# Side-chain replacements in a minibinder against a Cytophagales TPR protein

The starting design was a helical minibinder of 83 residues, and the model found no convincing way to seat it on its target, a TPR repeat-containing protein from Cytophagales. All structures and binding changes described here were computed predictions, not experimental observations.

Target sequence, possibly a single domain: MSSSRIDQLQQFYQEDPTDPFNLYALALEQQKIDGQKAIELFTRLTKEHPEYIPTYYHLGRAYQDLGNRDQALKTFMAGIEQARRHSDLKALRELHAAHQDLLFDIE

Starting binder: SFEEIFAGLEVVIAELRELVKAGSKEAAEVYEKAKELYPKVVEDYFASDDATEAEKKELASRLKDSSKELEVLRAQVAELKAQ

The two are predicted to dock like this:
């Protein structure tokens, strides 16, 4: 079921790579089963569509889940900058909370 | 600038994390001060883009205060590392 959905989403991305949602949806499904692959897809999304703000939250979380604290912090900060530039207050609040929680986590 | 304060705070926090993990109670106290300062700077950073002239003057004053607090934190970390 997940691999069938992944195959379908991969086809949508191949048919229209200019819509950031298609790569984003694929990366979200990959994150359920392969965190490193999800990081590759979200990273590609930051390069192809740096203004697509939802990417940064999920990429930061993907790095955090793999223990990549430094990359997760950088990613959340990049997302904060994009959310501020686009006046996306909802994303800004979410990214800020994620960044601060990680920054001050001793563990 | 905001960027300089952020860069300085991230360095200080990283150093404090290592000292706290090594068991320093003094570092834990300084770490809590950093935890109070960081979100104040973040809020001021986010507020600065659409600020009125009165708000800009207040933000500039708070930024100056935050820069001084950062220097105090840096000195405290340096002292702890010298131990």
């Amino acid at each position: 079921m997940s691999s069938s959905r992944i195959d379908q989403l991969q086809q949508f991305y191949q048919e229209d790579p200019t819509d950031p949602f298609n790569l984003y949806a694929l990366a979200l499904e990959q994150q359920k089963i392969d965190g490193q692959k999800a990081i590759e897809l979200f990273t590609r999304l930051t390069k192809e569509h740096p203004e697509y703000i939802p990417t940064y939250y999920h990429l930061g979380r993907a790095y955090q889940d793999l223990g990549n604290r430094d990359q997760a912090l950088k990613t959340f900060m990049a997302g904060i900058e994009q959310a501020r530039r686009h006046s996306d207050l909802k994303a800004l609040r979410e990214l800020h909370a994620a960044h601060q929680d990680l920054l001050f986590d001793i563990e | 600038s905001f960027e300089e304060i952020f860069a300085g705070l991230e360095v200080v926090i990283a150093e404090l994390r290592e000292l706290v993990k090594a068991g320093s109670k003094e570092a834990a106290e300084v770490y809590e001060k950093a935890k109070e300062l960081y979100p104040k700077v973040v809020e001021d950073y986010f507020a600065s883009d659409d600020a009125t002239e009165a708000e800009k003057k207040e933000l500039a004053s708070r930024l100056k205060d935050s820069s001084k607090e950062l220097e105090v934190l840096r000195a405290q970390v340096a002292e702890l590392k010298a131990q």

Each candidate was built on and compared with the reference, meaning the best design up to that point. All replacements were in the binder.

## I13L, Y38F and F46W

Combining I13L, Y38F and F46W lowered predicted affinity. The replacements rearranged a branched side chain in the binder's first helix, and removed a hydroxyl and enlarged a ring in its second. Neither design had a reliable placement, so contacts could not explain the decline.

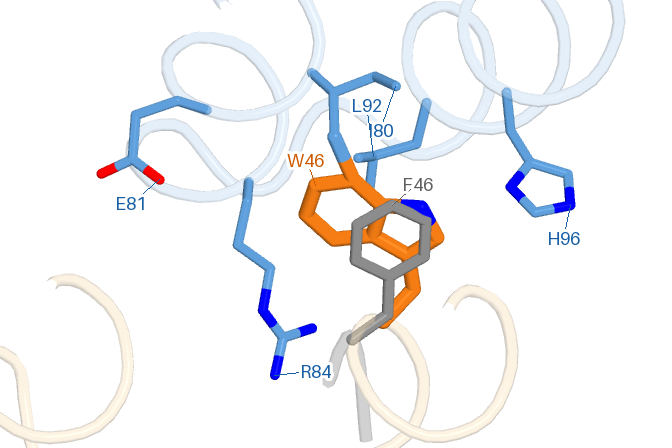
Binder F46W near target I80, E81, R84, L92 and H96, with the old side chain in gray, the new one in orange and target residues in blue. The close-ups each come from a single predicted structure, whose polar contacts are dashed; the text follows the consensus of the predictions, so the two can differ.

## A7K

With A7K, predicted affinity was essentially unchanged. A long, positive side chain in place of a methyl group on the first helix left the binding arrangement unresolved, and the starting design remained the reference.

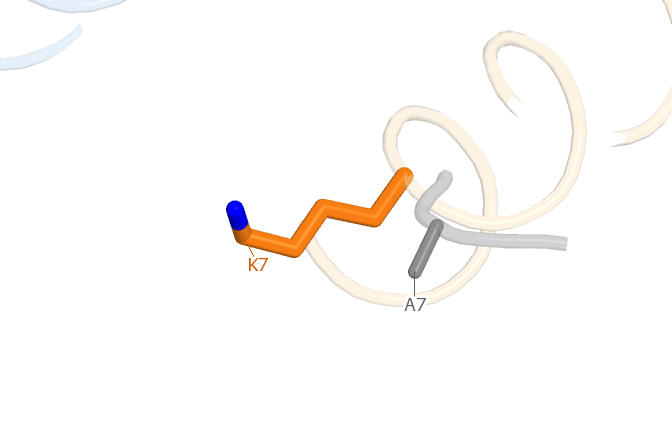
Binder A7K, with no target residue near enough to be drawn.

## V20A

V20A was expected to reduce affinity. Alanine offered less hydrophobic surface on the first helix, but with both poses uncertain, no particular lost contact could be blamed. Valine stayed.

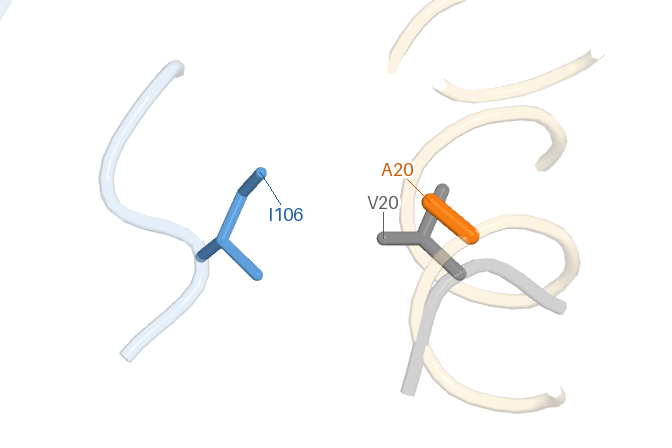
Binder V20A beside target I106.

## K35R

The K35R candidate was less likely to bind, by the model. It kept the positive charge at this second-helix position while exchanging an amine for a broader guanidinium group. No dependable interface emerged to explain the result, and lysine was retained.

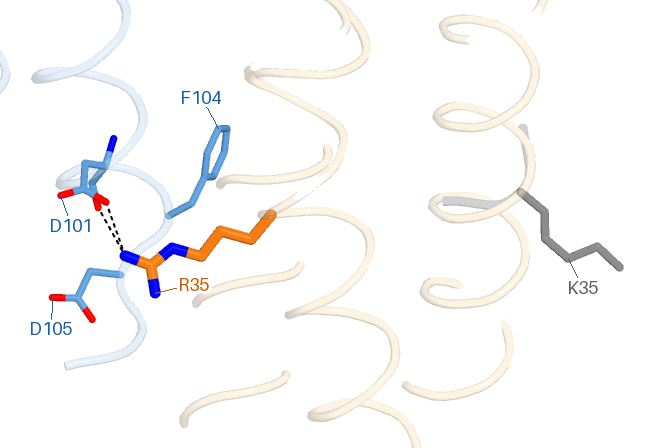
Binder K35R with target D101, F104 and D105, the old binder superimposed on the new pose.

## K21E

Predicted affinity fell with K21E. This reversed a charge near the end of the first helix, but the binder still lacked a trustworthy position, so the cause remained open. The replacement was dropped.

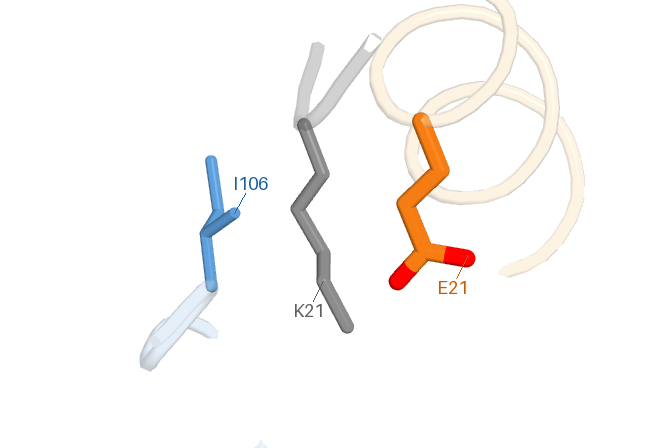
Binder K21E beside target I106.

## R17Y and K35V

Together, R17Y and K35V were expected to reduce affinity. Each helix gave up a positive charge for a more hydrophobic side chain without the binder settling on the target. There were no contacts to interpret, and the reference stood.

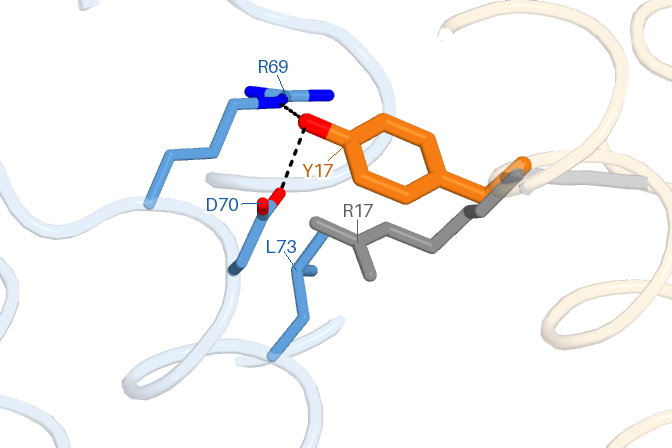
Binder R17Y with target R69, D70 and L73, the old binder superimposed on the new pose.

## K21R and D49I

Predicted affinity rose with K21R and D49I, and for the first time the model placed the binder with confidence. On the first helix, the new R21 hydrogen-bonded to the backbone of target I106 and E107. On the second, I49 rested against target L89.

Arginine can donate hydrogen bonds to neighboring backbone oxygens, and isoleucine suits a leucine surface better than charged aspartate does. The pair may have secured opposite ends of the interface, although their contributions could not be separated. Both were carried forward in the new reference.

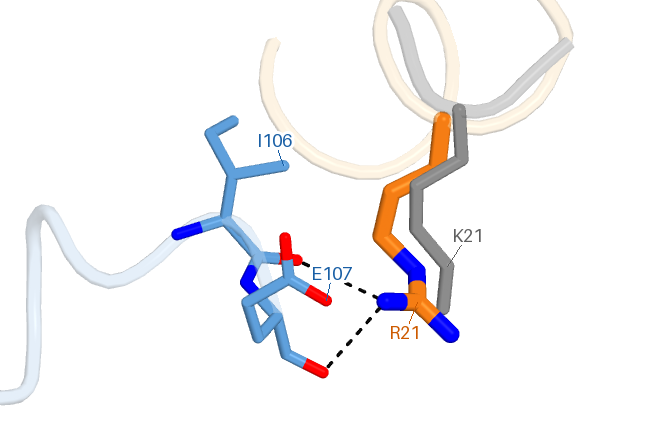
Binder K21R with target I106 and E107.

## R17K, Y38T and F46L

The candidate carrying R17K, Y38T and F46L was far less likely to bind, by the model, and was set aside. In the reference, binder R17 hydrogen-bonded to the backbone of target D105, I106 and E107, and lay against I106 and the similarly charged R69. Binder Y38 hydrogen-bonded to target H99 and covered Q100, L103 and F104, while binder F46 met target L92, R93 and H96.

After the replacements, the pose was no longer well defined. Lysine has fewer hydrogen-bond donors than arginine, and threonine and leucine cover less surface than the rings they replaced. Any of these losses could have contributed.

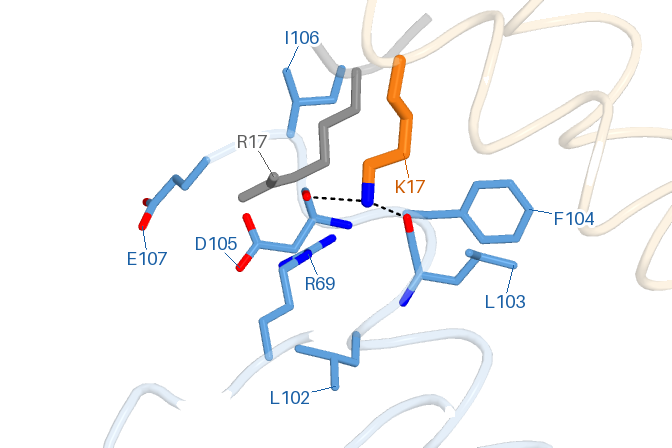
Binder R17K with target R69, L102, L103, F104, D105, I106 and E107.

## I13F, V42Q and F46E

I13F, V42Q and F46E were jointly expected to enhance affinity. Binder F13 lay against target L103 and F104, as isoleucine had. Binder V42 had only grazed target H96 and Q100, whereas the longer Q42 packed against H96. Binder E46 kept the old ring's contacts with target L92 and R93, gave up H96, reached L89 and formed a salt bridge with R93.

Elsewhere, binder E3 gained contact with target E81, binder F6 met target M77, and binder Y38 added a hydrogen bond to target H96. Glutamate plausibly suited its site because its methylene groups could touch the leucines while its carboxylate paired with arginine, but no single replacement could be credited. This candidate became the reference.

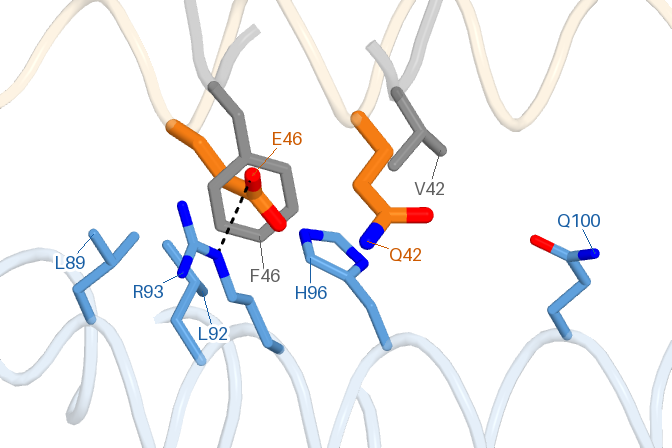
Binder F46E and V42Q with target L89, L92, R93, H96 and Q100.

## E10N and Y45G

Predicted affinity fell sharply with E10N and Y45G. Binder E10 had hydrogen-bonded to target H99 and packed against H99 and L103, while binder Y45 had spread across target I80, R84 and L92. The candidate could not be placed reliably. Asparagine is shorter than glutamate and uncharged, and glycine removes the whole ring and tends to loosen helices, so either could have done harm. Neither was kept.

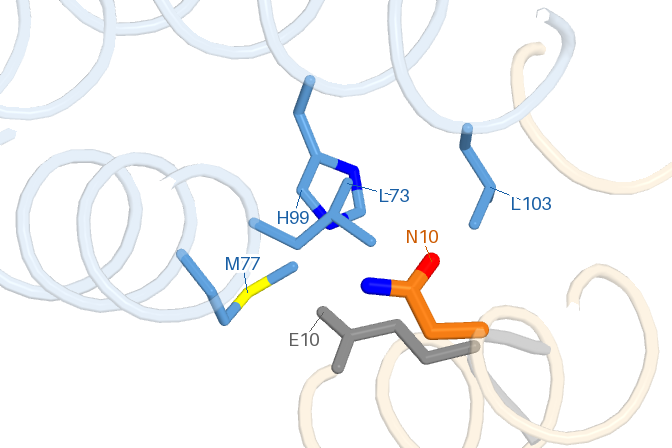
Binder E10N overlaid on the reference pose, with target L73, M77, H99 and L103.

## E3Q, Y38P and E46R

A large loss of affinity was predicted for E3Q, Y38P and E46R, and the reference stayed. Binder E3 had touched target E81, and binder Y38 had hydrogen-bonded to target H96 and H99 while lying across H99, Q100, L103 and F104. No credible pose survived. Proline removed that ring and may have distorted the second helix, while arginine at binder position 46 put a positive charge where glutamate had paired with target R93.

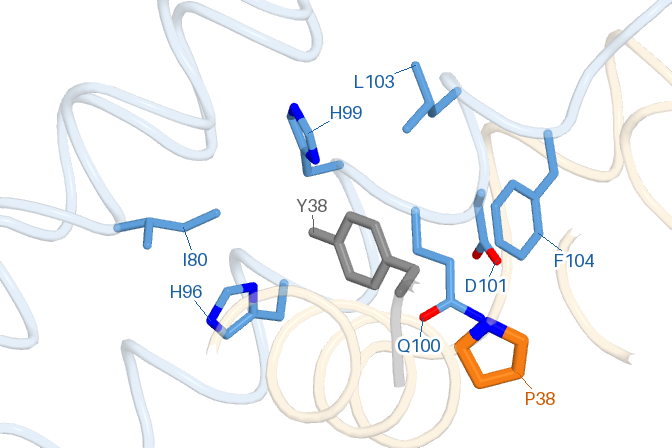
Binder Y38P overlaid on the reference pose, with target I80, H96, H99, Q100, D101, L103 and F104.

## Y38M and Y45K

By the model, Y38M with Y45K made binding much less likely. The binder's tyrosines had covered adjacent target patches, Y38 around H99 and F104, and Y45 over I80, R84 and L92. Without them, its placement became uncertain. Flexible chains probably substituted poorly for broad rings, and lysine may also have been repelled by target R84. Both tyrosines were retained.

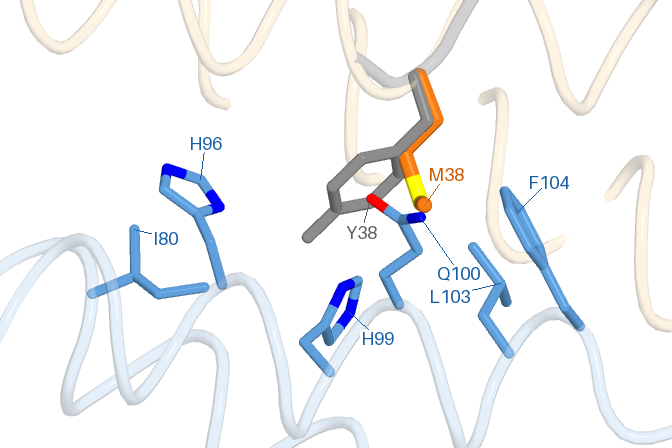
Binder Y38M overlaid on the reference pose, with target I80, H96, H99, Q100, L103 and F104.

## E10K

On its own, E10K was expected to reduce affinity. Glutamate's hydrogen bond to target H99 and its packing against H99 and L103 disappeared. The lysine instead lay against target L73, close to the positive K74. Trading a hydrogen bond for a like-charge neighbor was a likely reason for the decline, and E10 stayed in the binder.

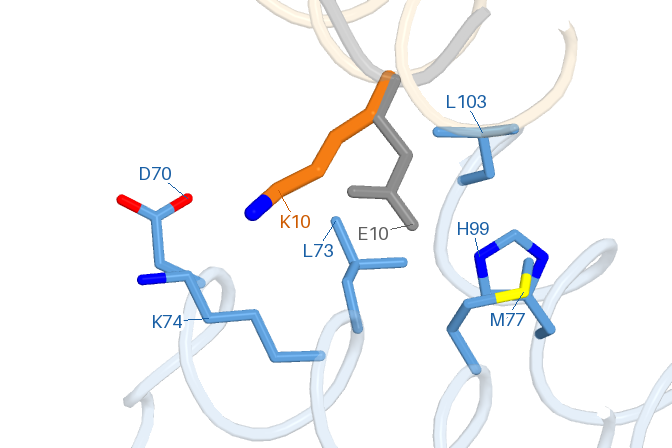
Binder E10K with target D70, L73, K74, M77, H99 and L103.

## E3K, Y38W and E46D

E3K, Y38W and E46D brought a steep fall in predicted affinity. Binder K3 still touched target E81. Binder W38 kept tyrosine's packing partners and added target M77, but lost the hydrogen bonds to H96 and H99. The binder's shorter D46 touched target L92 and hydrogen-bonded to H96, giving up L89 and the salt bridge with R93.

Other contacts shifted too. Binder Q42 gained a hydrogen bond to target H96, and binder Y45 gained hydrogen bonds to target E81 and, through its own backbone, R84, while leaving I80. Binder F6 and E10 stopped packing against target H96 and H99, respectively. The new contacts apparently did not make up for those lost, and the candidate was discarded.

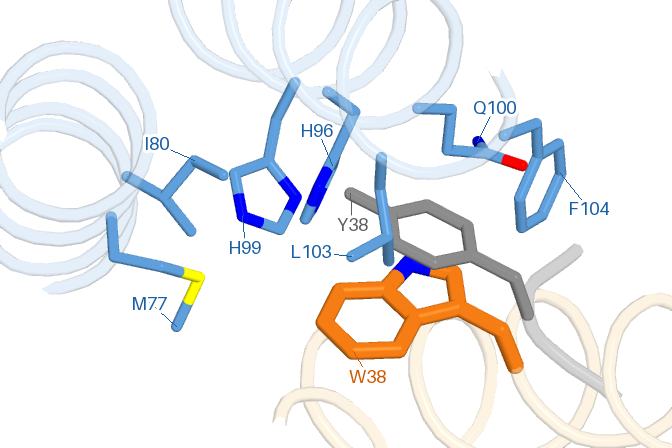
Binder Y38W with target M77, I80, H96, H99, Q100, L103 and F104.

## E3D and R17H

Pairing E3D with R17H was expected to reduce affinity greatly. In the reference, binder E3 touched target E81, and binder R17 hydrogen-bonded to the backbone of target D105 and I106. Both side chains became shorter, and the model lost confidence in the pose. Histidine may have been unable to reach that backbone, though an effect of aspartate could not be excluded. Neither replacement was adopted.

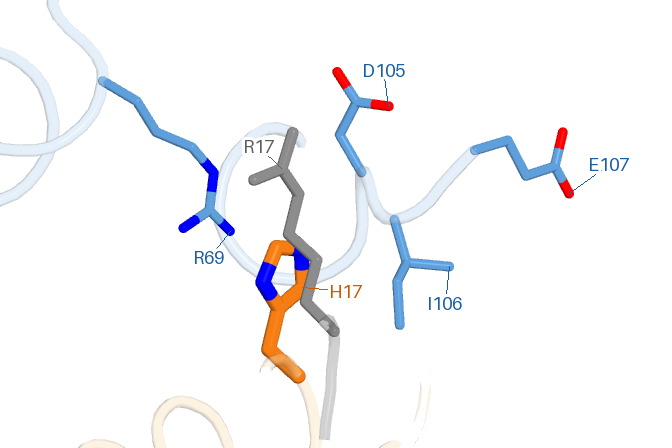
Binder R17H with target R69, D105, I106 and E107.

## E3D, R17M and E46K

With E3D, R17M and E46K, the design was far less likely to bind, by the model, and had no settled placement. Methionine could not donate the hydrogen bonds that binder R17 had made to the target backbone, and lysine reversed the charge that had complemented target R93. Both were plausible causes, confounded with the shortening of binder E3 beside target E81. The reference was unchanged.

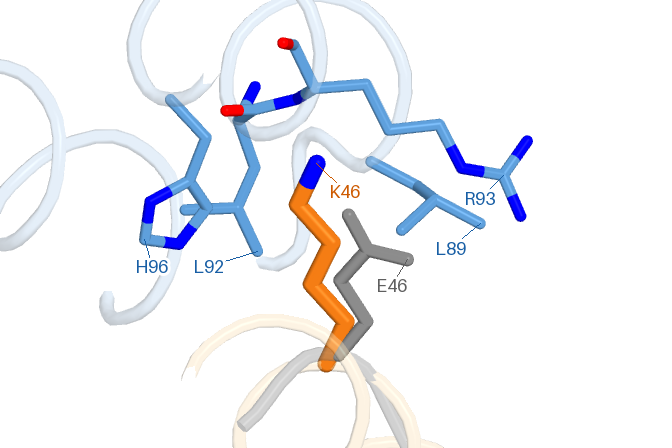
Binder E46K overlaid on the reference pose, with target L89, L92, R93 and H96.

## Y31F

Y31F raised predicted affinity. This second-helix tyrosine had packed against target F104 and I106 and hydrogen-bonded to the backbone of F104. Phenylalanine kept the packing without the hydrogen bond, and binder R21 gained packing against target I106.

The hydroxyl thus appeared dispensable. Its bond may not have repaid the cost of taking a polar group out of water at this hydrophobic patch, or its removal may have let neighbors fit more closely. The candidate became the reference.

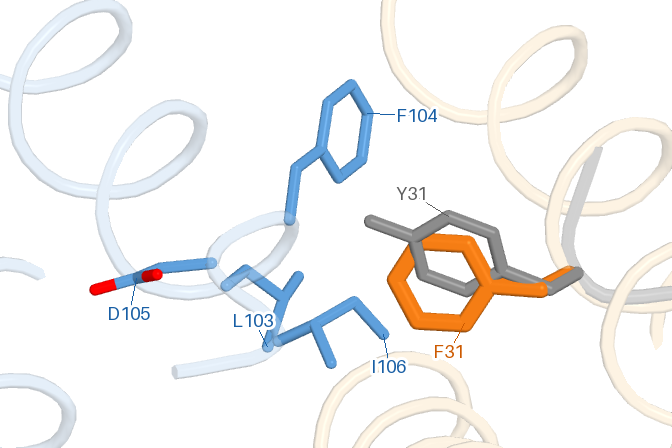
Binder Y31F with target L103, F104, D105 and I106.

## Q42R

Predicted affinity held about level with Q42R. Arginine preserved glutamine's contact with target H96 and added a hydrogen bond to target Q100. Binder E46 gained a hydrogen bond to target H96, but binder Y38 lost its own to that residue, and binder E10 lost contact with target L103. Gains and losses seemed to cancel, and glutamine stayed.

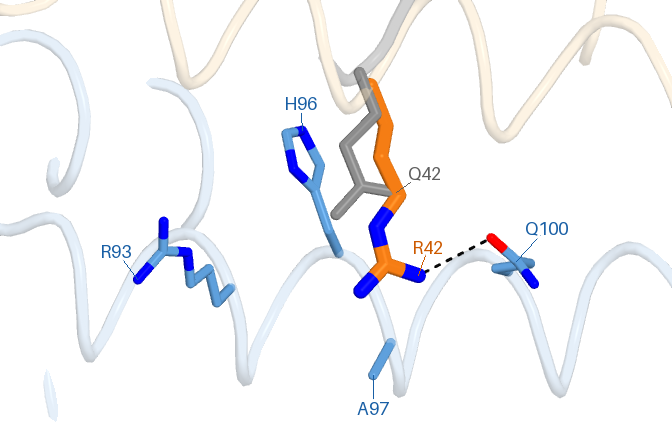
Binder Q42R with target R93, H96, A97 and Q100.

## S48R and I49F

S48R and I49F were expected to reduce affinity substantially and were not carried forward. Near the end of the second helix, binder S48 had hydrogen-bonded to target R84 through both backbone and side chain, whereas R48 found no lasting partner. Binder I49, which by then lay against target R84 and S87, gave way to a ring touching S87, L89 and L92.

Target R84 gained a salt bridge with binder E3 and a hydrogen bond with binder Y45. However, Y45 lost target I80, and binder E46 lost target L92. The added bulk, or the positive charge near R84, may have disturbed this end of the interface.

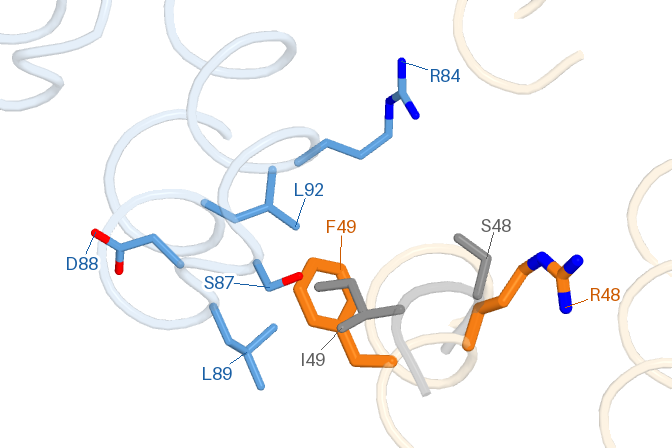
Binder I49F and S48R with target R84, S87, D88, L89 and L92.

## The design with I13F, K21R, Y31F, V42Q, F46E and D49I

The best design overall was the reference established by Y31F. By the model, it was far more likely to bind than the starting design, and its interface was confidently placed.

Final binder: SFEEIFAGLEVVFAELRELVRAGSKEAAEVFEKAKELYPKVQEDYEASIDATEAEKKELASRLKDSSKELEVLRAQVAELKAQ

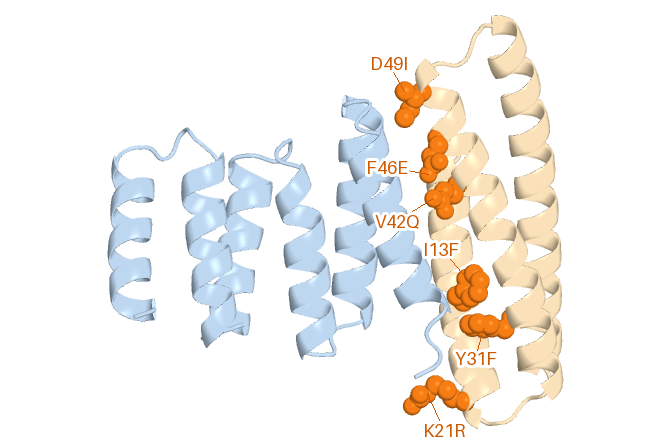
The whole final complex, with the target in pale blue, the binder in pale orange and side chains that differ from the start as orange spheres.

## What the predictions favored

At the center, the predictions favored aromatic packing combined with hydrogen bonds to the target's histidines. Binder Y38 bonded to target H96 and H99 and, with binder F13, covered target L103 and F104. Binder E10 also bonded to target H99, while binder F6 and Q42 lay against target H96. Arginine served about equally at position 42.

Toward the target's C-terminus, they favored arginines at binder positions 17 and 21 to engage the backbone of target D105 to E107. Binder V20, F31 and K35 supplied packing around target F104 and I106, with phenylalanine preferred to tyrosine at 31. At the other end, the favored design placed binder Y45 over target I80, R84 and L92, paired binder E46 with target R93, and set the binder's small, polar S48 and aliphatic I49 beside target R84.

The single replacements to avoid, by the model, were E10K, V20A, K21E and K35R, the last three tested only before a pose emerged. Large predicted losses accompanied every candidate that, once the pose was established, replaced binder R17, Y38 or Y45, shortened E46 or reversed its charge, or enlarged positions 48 and 49. Those replacements all came in combinations, so the cost of each remained an inference.